The target is a membrane protein from Clostridium, possibly one domain of the full chain, and the binder is a 74-residue minibinder.

Target sequence: MTQYEKMVATAQTYGIEVYELDEFRGRSGFYSDNVIMLNKDLTDKEKYCIMFEELGHHFTTVGDISDQTKIENRKQEVIARRWSYEKIIGIVDLINAHNNGCKSKYEVAEYLNVTEELLEEVLGYYKCKYPDYFQIDNYYLIFNNGLEVIEKIQFTYK
Starting binder, the first reference: SMEERIEEVLKRAGSEEMARILRDLIRRMREAGFSEMMIYIRADELADKLKSGEATPEEGKIFIELALTDPMQI

Modelled complex:
Amino acid sequence: MTQYEKMVATAQTYGIEVYELDEFRGRSGFYSDNVIMLNKDLTDKEKYCIMFEELGHHFTTVGDISDQTKIENRKQEVIARRWSYEKIIGIVDLINAHNNGCKSKYEVAEYLNVTEELLEEVLGYYKCKYPDYFQIDNYYLIFNNGLEVIEKIQFTYK
Amino acid sequence: SMEERIEEVLKRAGSEEMARILRDLIRRMREAGFSEMMIYIRADELADKLKSGEATPEEGKIFIELALTDPMQI
Repeated sequence: MTQYEKMVATAQTYGIEVYELDEFRGRSGFYSDNVIMLNKDLTDKEKYCIMFEELGHHFTTVGDISDQTKIENRKQEVIARRWSYEKIIGIVDLINAHNNGCKSKYEVAEYLNVTEELLEEVLGYYKCKYPDYFQIDNYYLIFNNGLEVIEKIQFTYK
Repeated sequence: SMEERIEEVLKRAGSEEMARILRDLIRRMREAGFSEMMIYIRADELADKLKSGEATPEEGKIFIELALTDPMQI
């Protein structure tokens, strides 16, 4: 299964239906009322990234306090928390795993106390958010092919 | 394209020696299997250091050796 097909299956377990449309002029995707609509002509990679964007829009708009007082809103809060990947694994957490000497997805997942599957989801989210790279302090993080963390080179004898 | 971005970095070299050092970085990182994005980032960093005078050409050669010790990826 492609990453897109896995994401669709995951969305369906949360009660979100995904449709691909032929005539989707001017839009790559759309979300309303637990339905995601995607342009059929997009590549699977493009559809995968748009699903994060559409789900992110939904869950960020449903997260106010008044939505938390109902049983159905608590279920939607759990879904929204899953799509808040930055709270699960932050950029600093990834840098700390690198500095701790983690050399594989397994080691990073163990260091962060998460499953490898969840780590893959979070890295997929960051890949969509930062298609080039993300720079903070002396670090660059590249998400194109998993995770690359590099530190700026300093000449300390100057 | 990434090739165009890397070529733009090479044009910032102020001398043939600096250009040769940047090309050597790029070639050696590609031979080692680094991603094109990582190569671009390191080339951009080295070009800035050489242009500003923060690194001499000899220090640029040291930069290449340090860059080659980076983890590849997870």

Both the structures and the verdicts of better or worse binding were computed, the verdicts by scoring the interfaces of predicted complexes, and nothing here was measured.

## Leu66→Pro

The first candidate carried one swap, Leu66→Pro, in the binder's helix 4. It was predicted to destabilize the complex, so the starting design remained the reference. Leu66 had packed against the target's Ile153, and Pro66 still did. The loss therefore probably came from the helix itself, since proline fits poorly inside one. Nearby, the side chain of Lys49 also lost its hydrogen bond to the backbone of the target's Ile153.

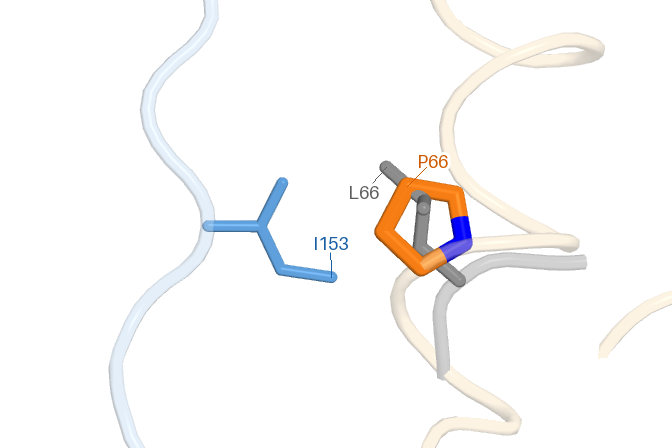
Close-up of Leu66→Pro, with the old side chain in gray, the new one in orange and the target's Ile153 in blue. Dashes in these pictures mark polar contacts in a single prediction; the discussion ignores those that don't recur across predictions.

## Ser35→Tyr

Next came Ser35→Tyr, in the loop before the binder's helix 3. This swap, too, was predicted to destabilize the complex, and the reference stayed put. Ser35 had made a hydrogen bond to the target's Glu148. Tyr35 lay against Asn145 and Glu148 instead, without that bond. A likely reason is size: a bulky ring replaced a small polar group that had suited the spot.

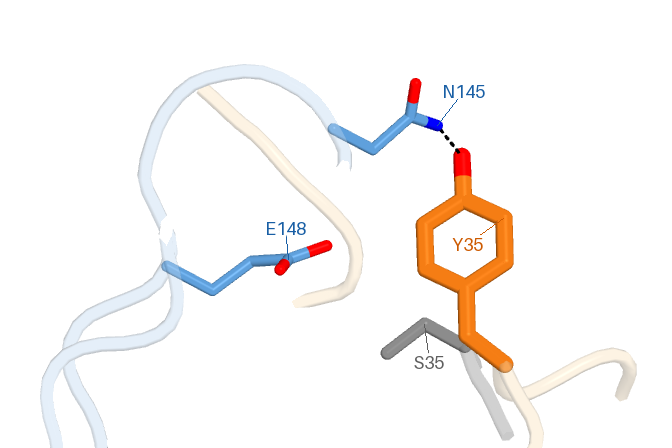
Close-up of Ser35→Tyr beside the target's Asn145 and Glu148.

## Arg42→Gln

The third candidate had Arg42→Gln, on helix 3. Its predicted stability was about the same as the reference's, and the swap was not kept. Arg42 had packed against the target's Ile150 and Ile153, and its side chain had bonded to the backbone of Glu151. Gln42 kept only the Ile150 contact. Elsewhere, Arg5 lost its salt bridge with the target's Asp132, while Ser35 and Asp70 gained backbone hydrogen bonds to Glu148 and His98. Those gains may have offset the losses.

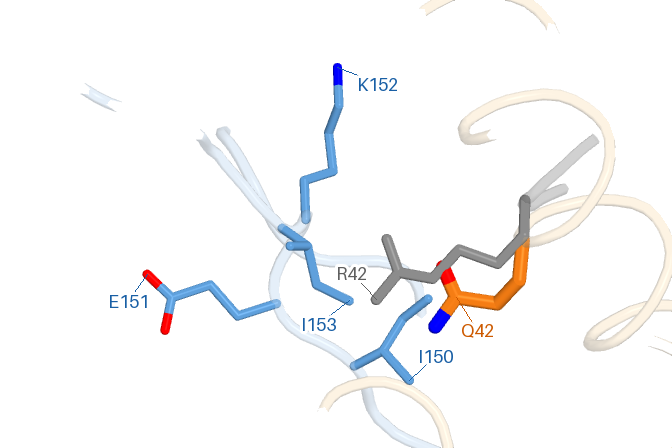
Close-up of Arg42→Gln near the target's Ile150, Glu151, Lys152 and Ile153.

## Glu54→Tyr

Here the swap was Glu54→Tyr, in the loop between helices 3 and 4. The candidate was predicted to stabilize the complex, and it became the new reference. Glu54 had only grazed the target's Lys158. Tyr54 packed against Phe155 and Lys158, its side chain formed hydrogen bonds to Gln154 and to the backbone of Phe155, and its own backbone bonded to Lys158. The inference is that an aromatic side chain with a polar hydroxyl suited this mixed patch, enough to outweigh the contacts with Phe155 that Ala55 and Phe63 gave up.

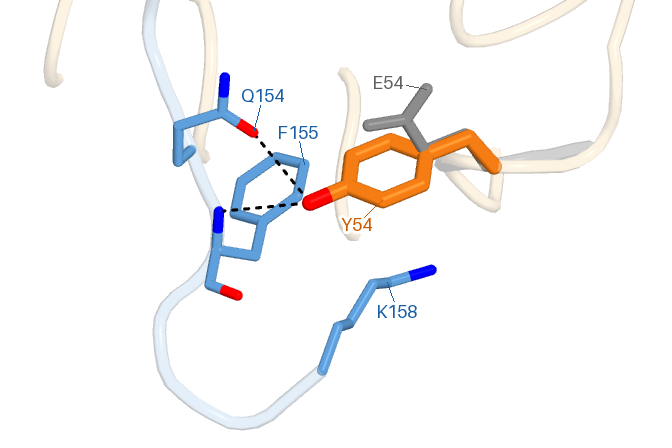
Close-up of Glu54→Tyr with the target's Gln154, Phe155 and Lys158.

## Glu45→Leu

On the Tyr54 background, Glu45→Leu was tried in helix 3. It was predicted to destabilize the complex strongly, and the reference did not change. The side chain of Glu45 had packed against the target's Lys152 and bonded to the backbone of Ile153. Leu45 still lay against Lys152 but could form no hydrogen bond. A greasy side chain probably sat badly in these polar surroundings. Glu59 also lost its hydrogen bond to the target's Tyr157.

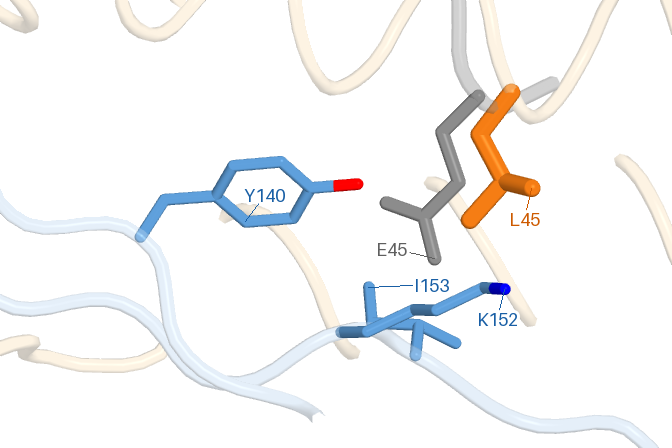
Close-up of Glu45→Leu near the target's Tyr140, Lys152 and Ile153.

## Arg42→Leu with Gln73→Arg

Two swaps came together in this candidate: Arg42→Leu on helix 3 and Gln73→Arg on the binder's strand near its C-terminus. The pair was predicted to stabilize the complex, and both swaps were carried into the new reference. Leu42 kept the packing against the target's Ile150 but lost the contact with Ile153 and the bond to the backbone of Glu151. Arg73 stayed against Glu148, though Gln73's side-chain bond to the backbone of Asn145 was gone. Opposite charges at Arg73 and Glu148 may have helped, but the two swaps were never separated, so neither can claim the gain.

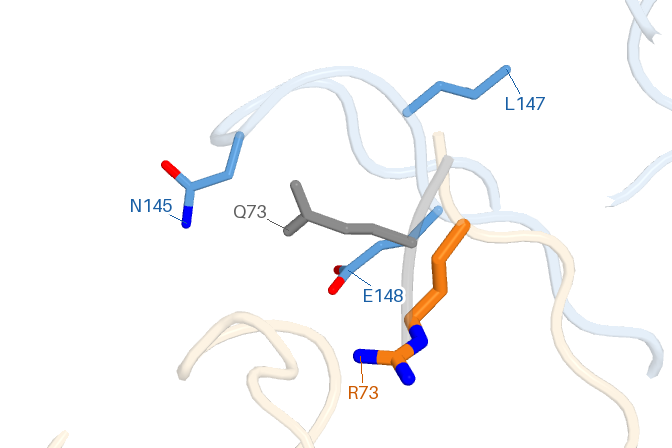
Close-up of Gln73→Arg with the target's Asn145, Leu147 and Glu148.

## Leu42→Gln with Glu45→Leu

This candidate combined Leu42→Gln and Glu45→Leu, both on helix 3. Together they were predicted to destabilize the complex, and the reference was left alone. Gln42 still packed against the target's Ile150. Glu45 had been hydrogen-bonded to Tyr140 and packed against Lys152, whereas Leu45 only brushed both. The loss of polar character at position 45 is the likelier culprit, because Glu45→Leu had already done harm by itself.

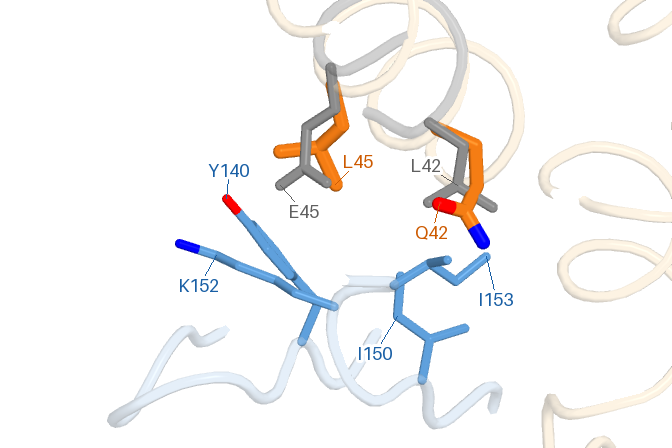
Close-up of Leu42→Gln and Glu45→Leu near the target's Tyr140, Ile150, Lys152 and Ile153.

## Ser35→Asp with Ile41→Leu

Another pair followed, with Ser35→Asp in the loop and Ile41→Leu on helix 3. The complex was predicted to be destabilized, and neither swap was kept. Asp35 held the backbone hydrogen bond to the target's Glu148, but its side chain turned to Asn144. Leu41 stayed against Tyr133 and Tyr140 and lost Ile142. Placing a negative charge near Glu148 was plausibly unfavorable, though the pair leaves the blame undivided.

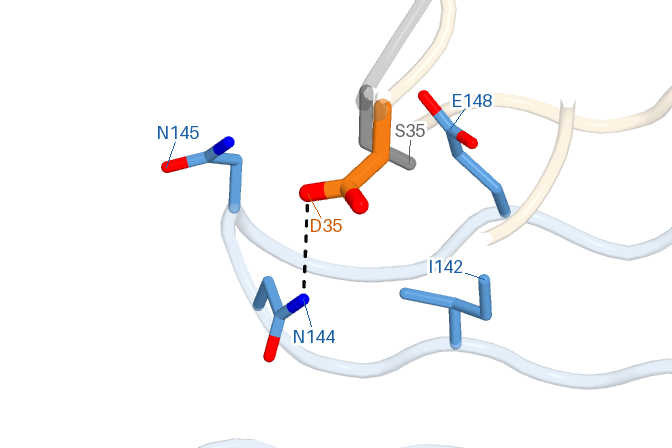
Close-up of Ser35→Asp with the target's Ile142, Asn144, Asn145 and Glu148.

## Glu45→Met with Glu59→Met

Two glutamates were replaced at once here, Glu45→Met on helix 3 and Glu59→Met on helix 4. The candidate was predicted to destabilize the complex strongly, and the reference held. Glu45 had touched the target's Tyr140 and Lys152. Glu59 had packed against Phe155 and Tyr157, with a hydrogen bond to Tyr157 and a salt bridge to Lys158. Neither methionine was placed reliably in the model, so the new contacts can't be read. Still, both swaps removed a negative charge near a target lysine, which probably mattered for at least one of them.

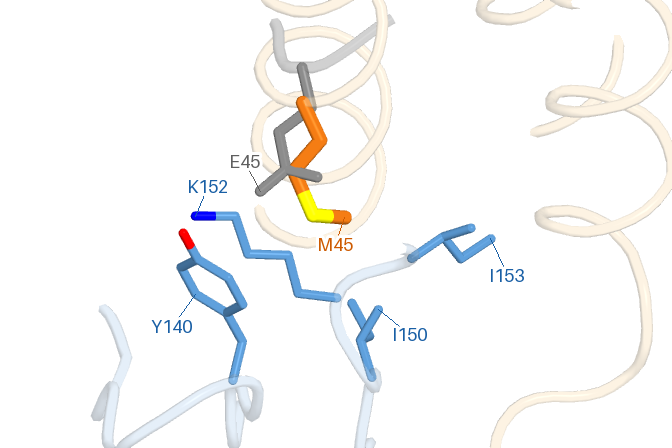
Close-up of Glu45→Met near the target's Tyr140, Ile150, Lys152 and Ile153.

## Ile41→Phe with Phe63→Met

This candidate paired Ile41→Phe on helix 3 with Phe63→Met on helix 4. It, too, was predicted to destabilize the complex strongly, and nothing was carried forward. Phe41 met the same target residues as Ile41 had: Tyr133, Tyr140 and Ile142. Met63 shifted from Ile153 to Phe155. Meanwhile Tyr54 lost both its packing against Lys158 and its backbone bond to it, and Glu59 lost its bond to Tyr157. Phe41 may have been too large for its place, but the contacts cannot say which swap did the damage.

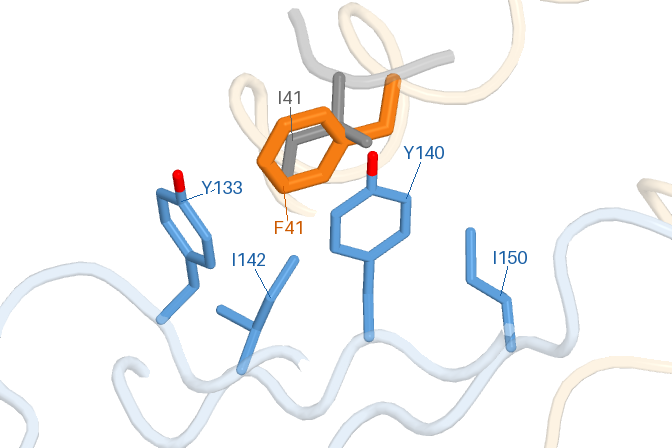
Close-up of Ile41→Phe with the target's Tyr133, Tyr140, Ile142 and Ile150.

## Leu42→Asn

Position 42 returned alone, as Leu42→Asn. The change was predicted to be close to neutral, and Leu42 stayed in the reference. Leu42 had packed against the target's Ile150, while Asn42 merely skimmed Ile150 and Ile153. Losing that packing cost little in the prediction, which suggests that the complex did not lean heavily on this side chain.

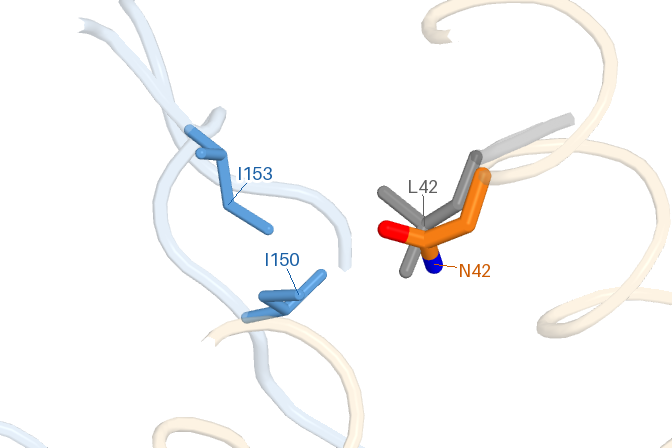
Close-up of Leu42→Asn near the target's Ile150 and Ile153.

## Leu66→Gln

Helix 4 was revisited with Leu66→Gln. Predicted stability barely moved, and the reference kept its leucine. Both side chains packed against the target's Ile153. Glutamine is long enough to cover that isoleucine with its nonpolar stem, which may be why the added polarity was tolerated.

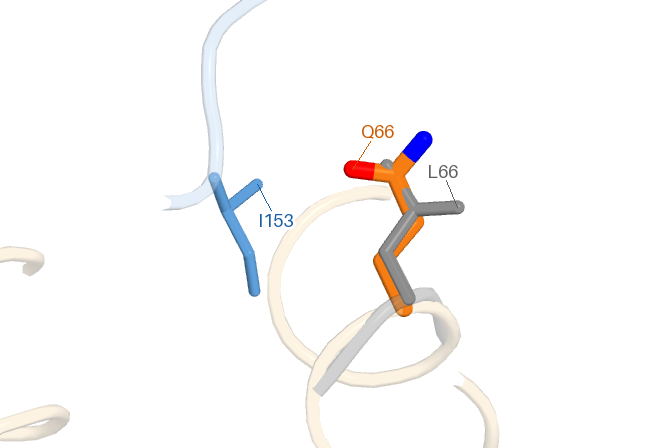
Close-up of Leu66→Gln against the target's Ile153.

## Glu45→Gln with Asp70→His

The next candidate joined Glu45→Gln on helix 3 to Asp70→His in the loop after helix 4. The pair was predicted to leave stability about the same, and neither swap was adopted. Gln45 made only light contact with the target's Tyr140, Lys152 and Ile153, while Lys49 gained a side-chain bond to the backbone of Ile153. His70 kept the backbone hydrogen bond to His98. Glutamine has no charge but is still polar, so polarity may matter more than charge at position 45.

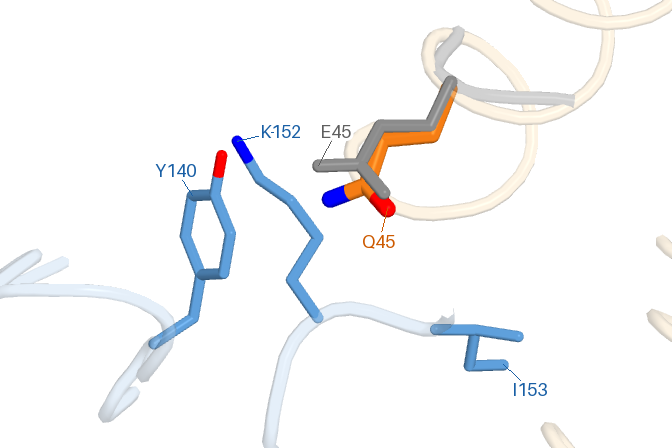
Close-up of Glu45→Gln with the target's Tyr140, Lys152 and Ile153.

## Met38→Asn

Attention moved to helix 3 again, with Met38→Asn. This swap was predicted to destabilize the complex, and Met38 remained. Asn38 still packed against the target's Ile142, Glu148 and Ile150, and it even added a hydrogen bond to Glu148. The contact list alone does not explain the loss. One plausible reason is that a polar amide was a poor match for the two isoleucines.

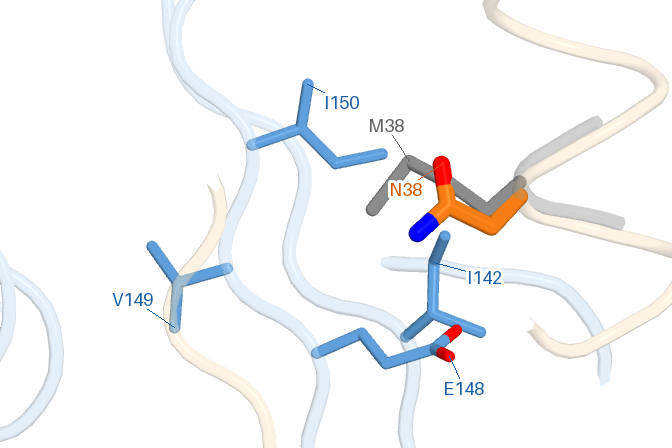
Close-up of Met38→Asn near the target's Ile142, Glu148, Val149 and Ile150.

## Met38→Ala

The same position was then given a smaller side chain, Met38→Ala. The candidate was predicted to stabilize the complex, and it became the new reference. Ala38 only lightly touched Ile142, Glu148 and Ile150, where Met38 had packed firmly. Glu45 gained a side-chain hydrogen bond to the backbone of Ile153, but the same gain had accompanied Asn38, so it cannot explain the result alone. A small, nonpolar residue perhaps fitted this surface with less strain.

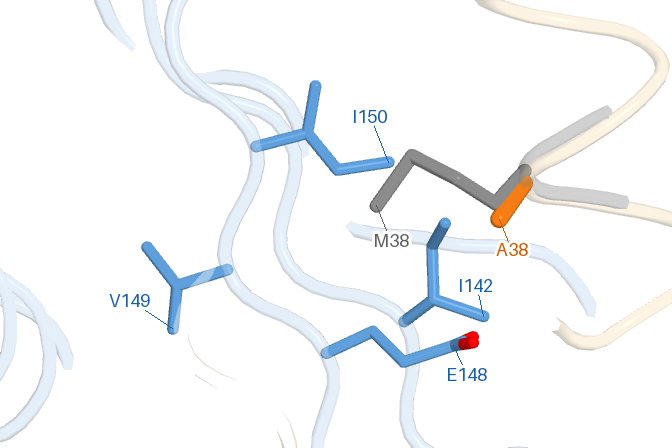
Close-up of Met38→Ala near the target's Ile142, Glu148, Val149 and Ile150.

## Ile62→Met

On helix 4, Ile62→Met was tested against the Ala38 reference. It was predicted to make next to no difference, and Ile62 was retained. Both side chains packed against the target's Phe155. One flexible or branched nonpolar group seems to have served there as well as another.

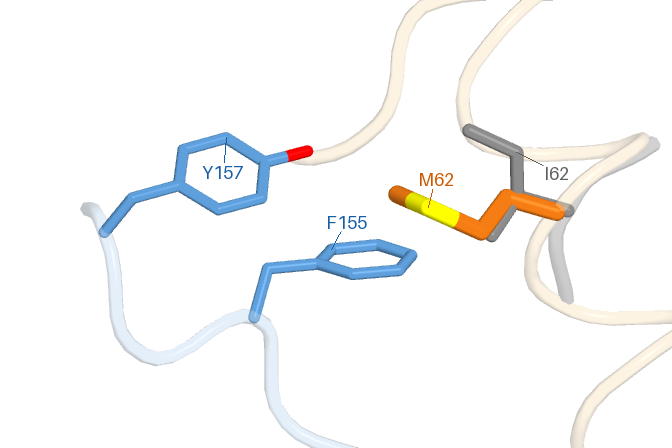
Close-up of Ile62→Met with the target's Phe155 and Tyr157.

## Leu66→Val

The last candidate carried Leu66→Val, again on helix 4. It was predicted to destabilize the complex strongly, and the reference stood. Val66 kept no lasting contact with the target, whereas Leu66 had packed against Ile153. The shorter side chain probably could not reach. Ile62 also lost Phe155, Pro71 lost Ile150, and Asp70 lost its backbone bond to His98.

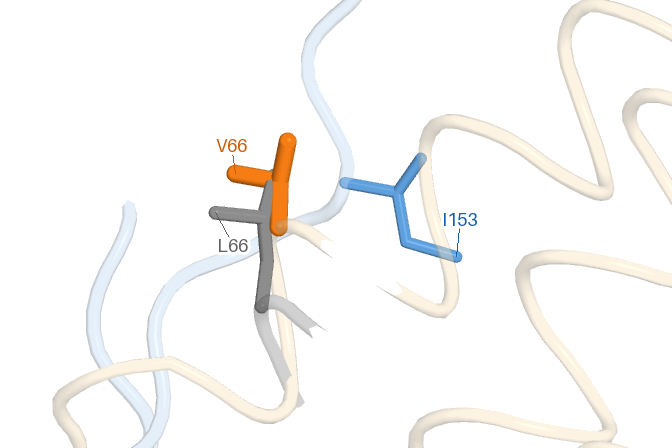
Close-up of Leu66→Val near the target's Ile153.

## What this target wants

The final reference carried four swaps, Met38→Ala, Arg42→Leu, Glu54→Tyr and Gln73→Arg, and was predicted to stabilize the complex strongly relative to the starting design.

Final binder: SMEERIEEVLKRAGSEEMARILRDLIRRMREAGFSEMAIYILADELADKLKSGYATPEEGKIFIELALTDPMRI

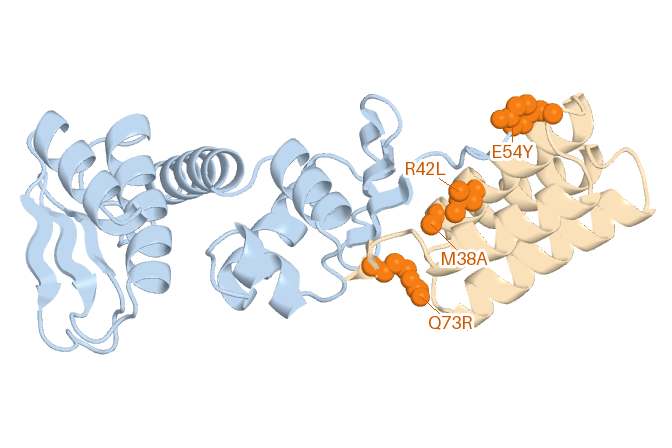
The whole final complex, with the target in pale blue, the binder in pale orange and the side chains that differ from the start as orange spheres.

The predictions favored a binder that pairs nonpolar surfaces with the target while keeping polar groups at a few set places. In the final model, Met72 and Ile74 paired backbone to backbone with the target's Val149 and Leu147, and their side chains packed among its helices. Neither was ever changed, so their importance is inferred from contacts alone.

The clearest single gain was tyrosine at position 54, beside Phe155 and Lys158. Position 38 favored small, nonpolar alanine over methionine, and asparagine fared worse than either. Position 66 needed reach without a break in the helix: leucine and glutamine served, while valine and proline did not. Position 45 favored a polar side chain. Leucine hurt there, glutamine was tolerated alongside His70, and methionine failed only in company with the loss of Glu59, whose salt bridge to Lys158 seems worth keeping.

Serine suited position 35 better than tyrosine, and probably better than aspartate, which was tried only with Leu41. Isoleucine at 41 and phenylalanine at 63 are the cautious choices, since their replacements were tested only in losing pairs. Position 42 was forgiving, and methionine did as well as isoleucine at 62. Arginine at 73, facing Glu148, remains a reasonable choice whose separate value was never shown.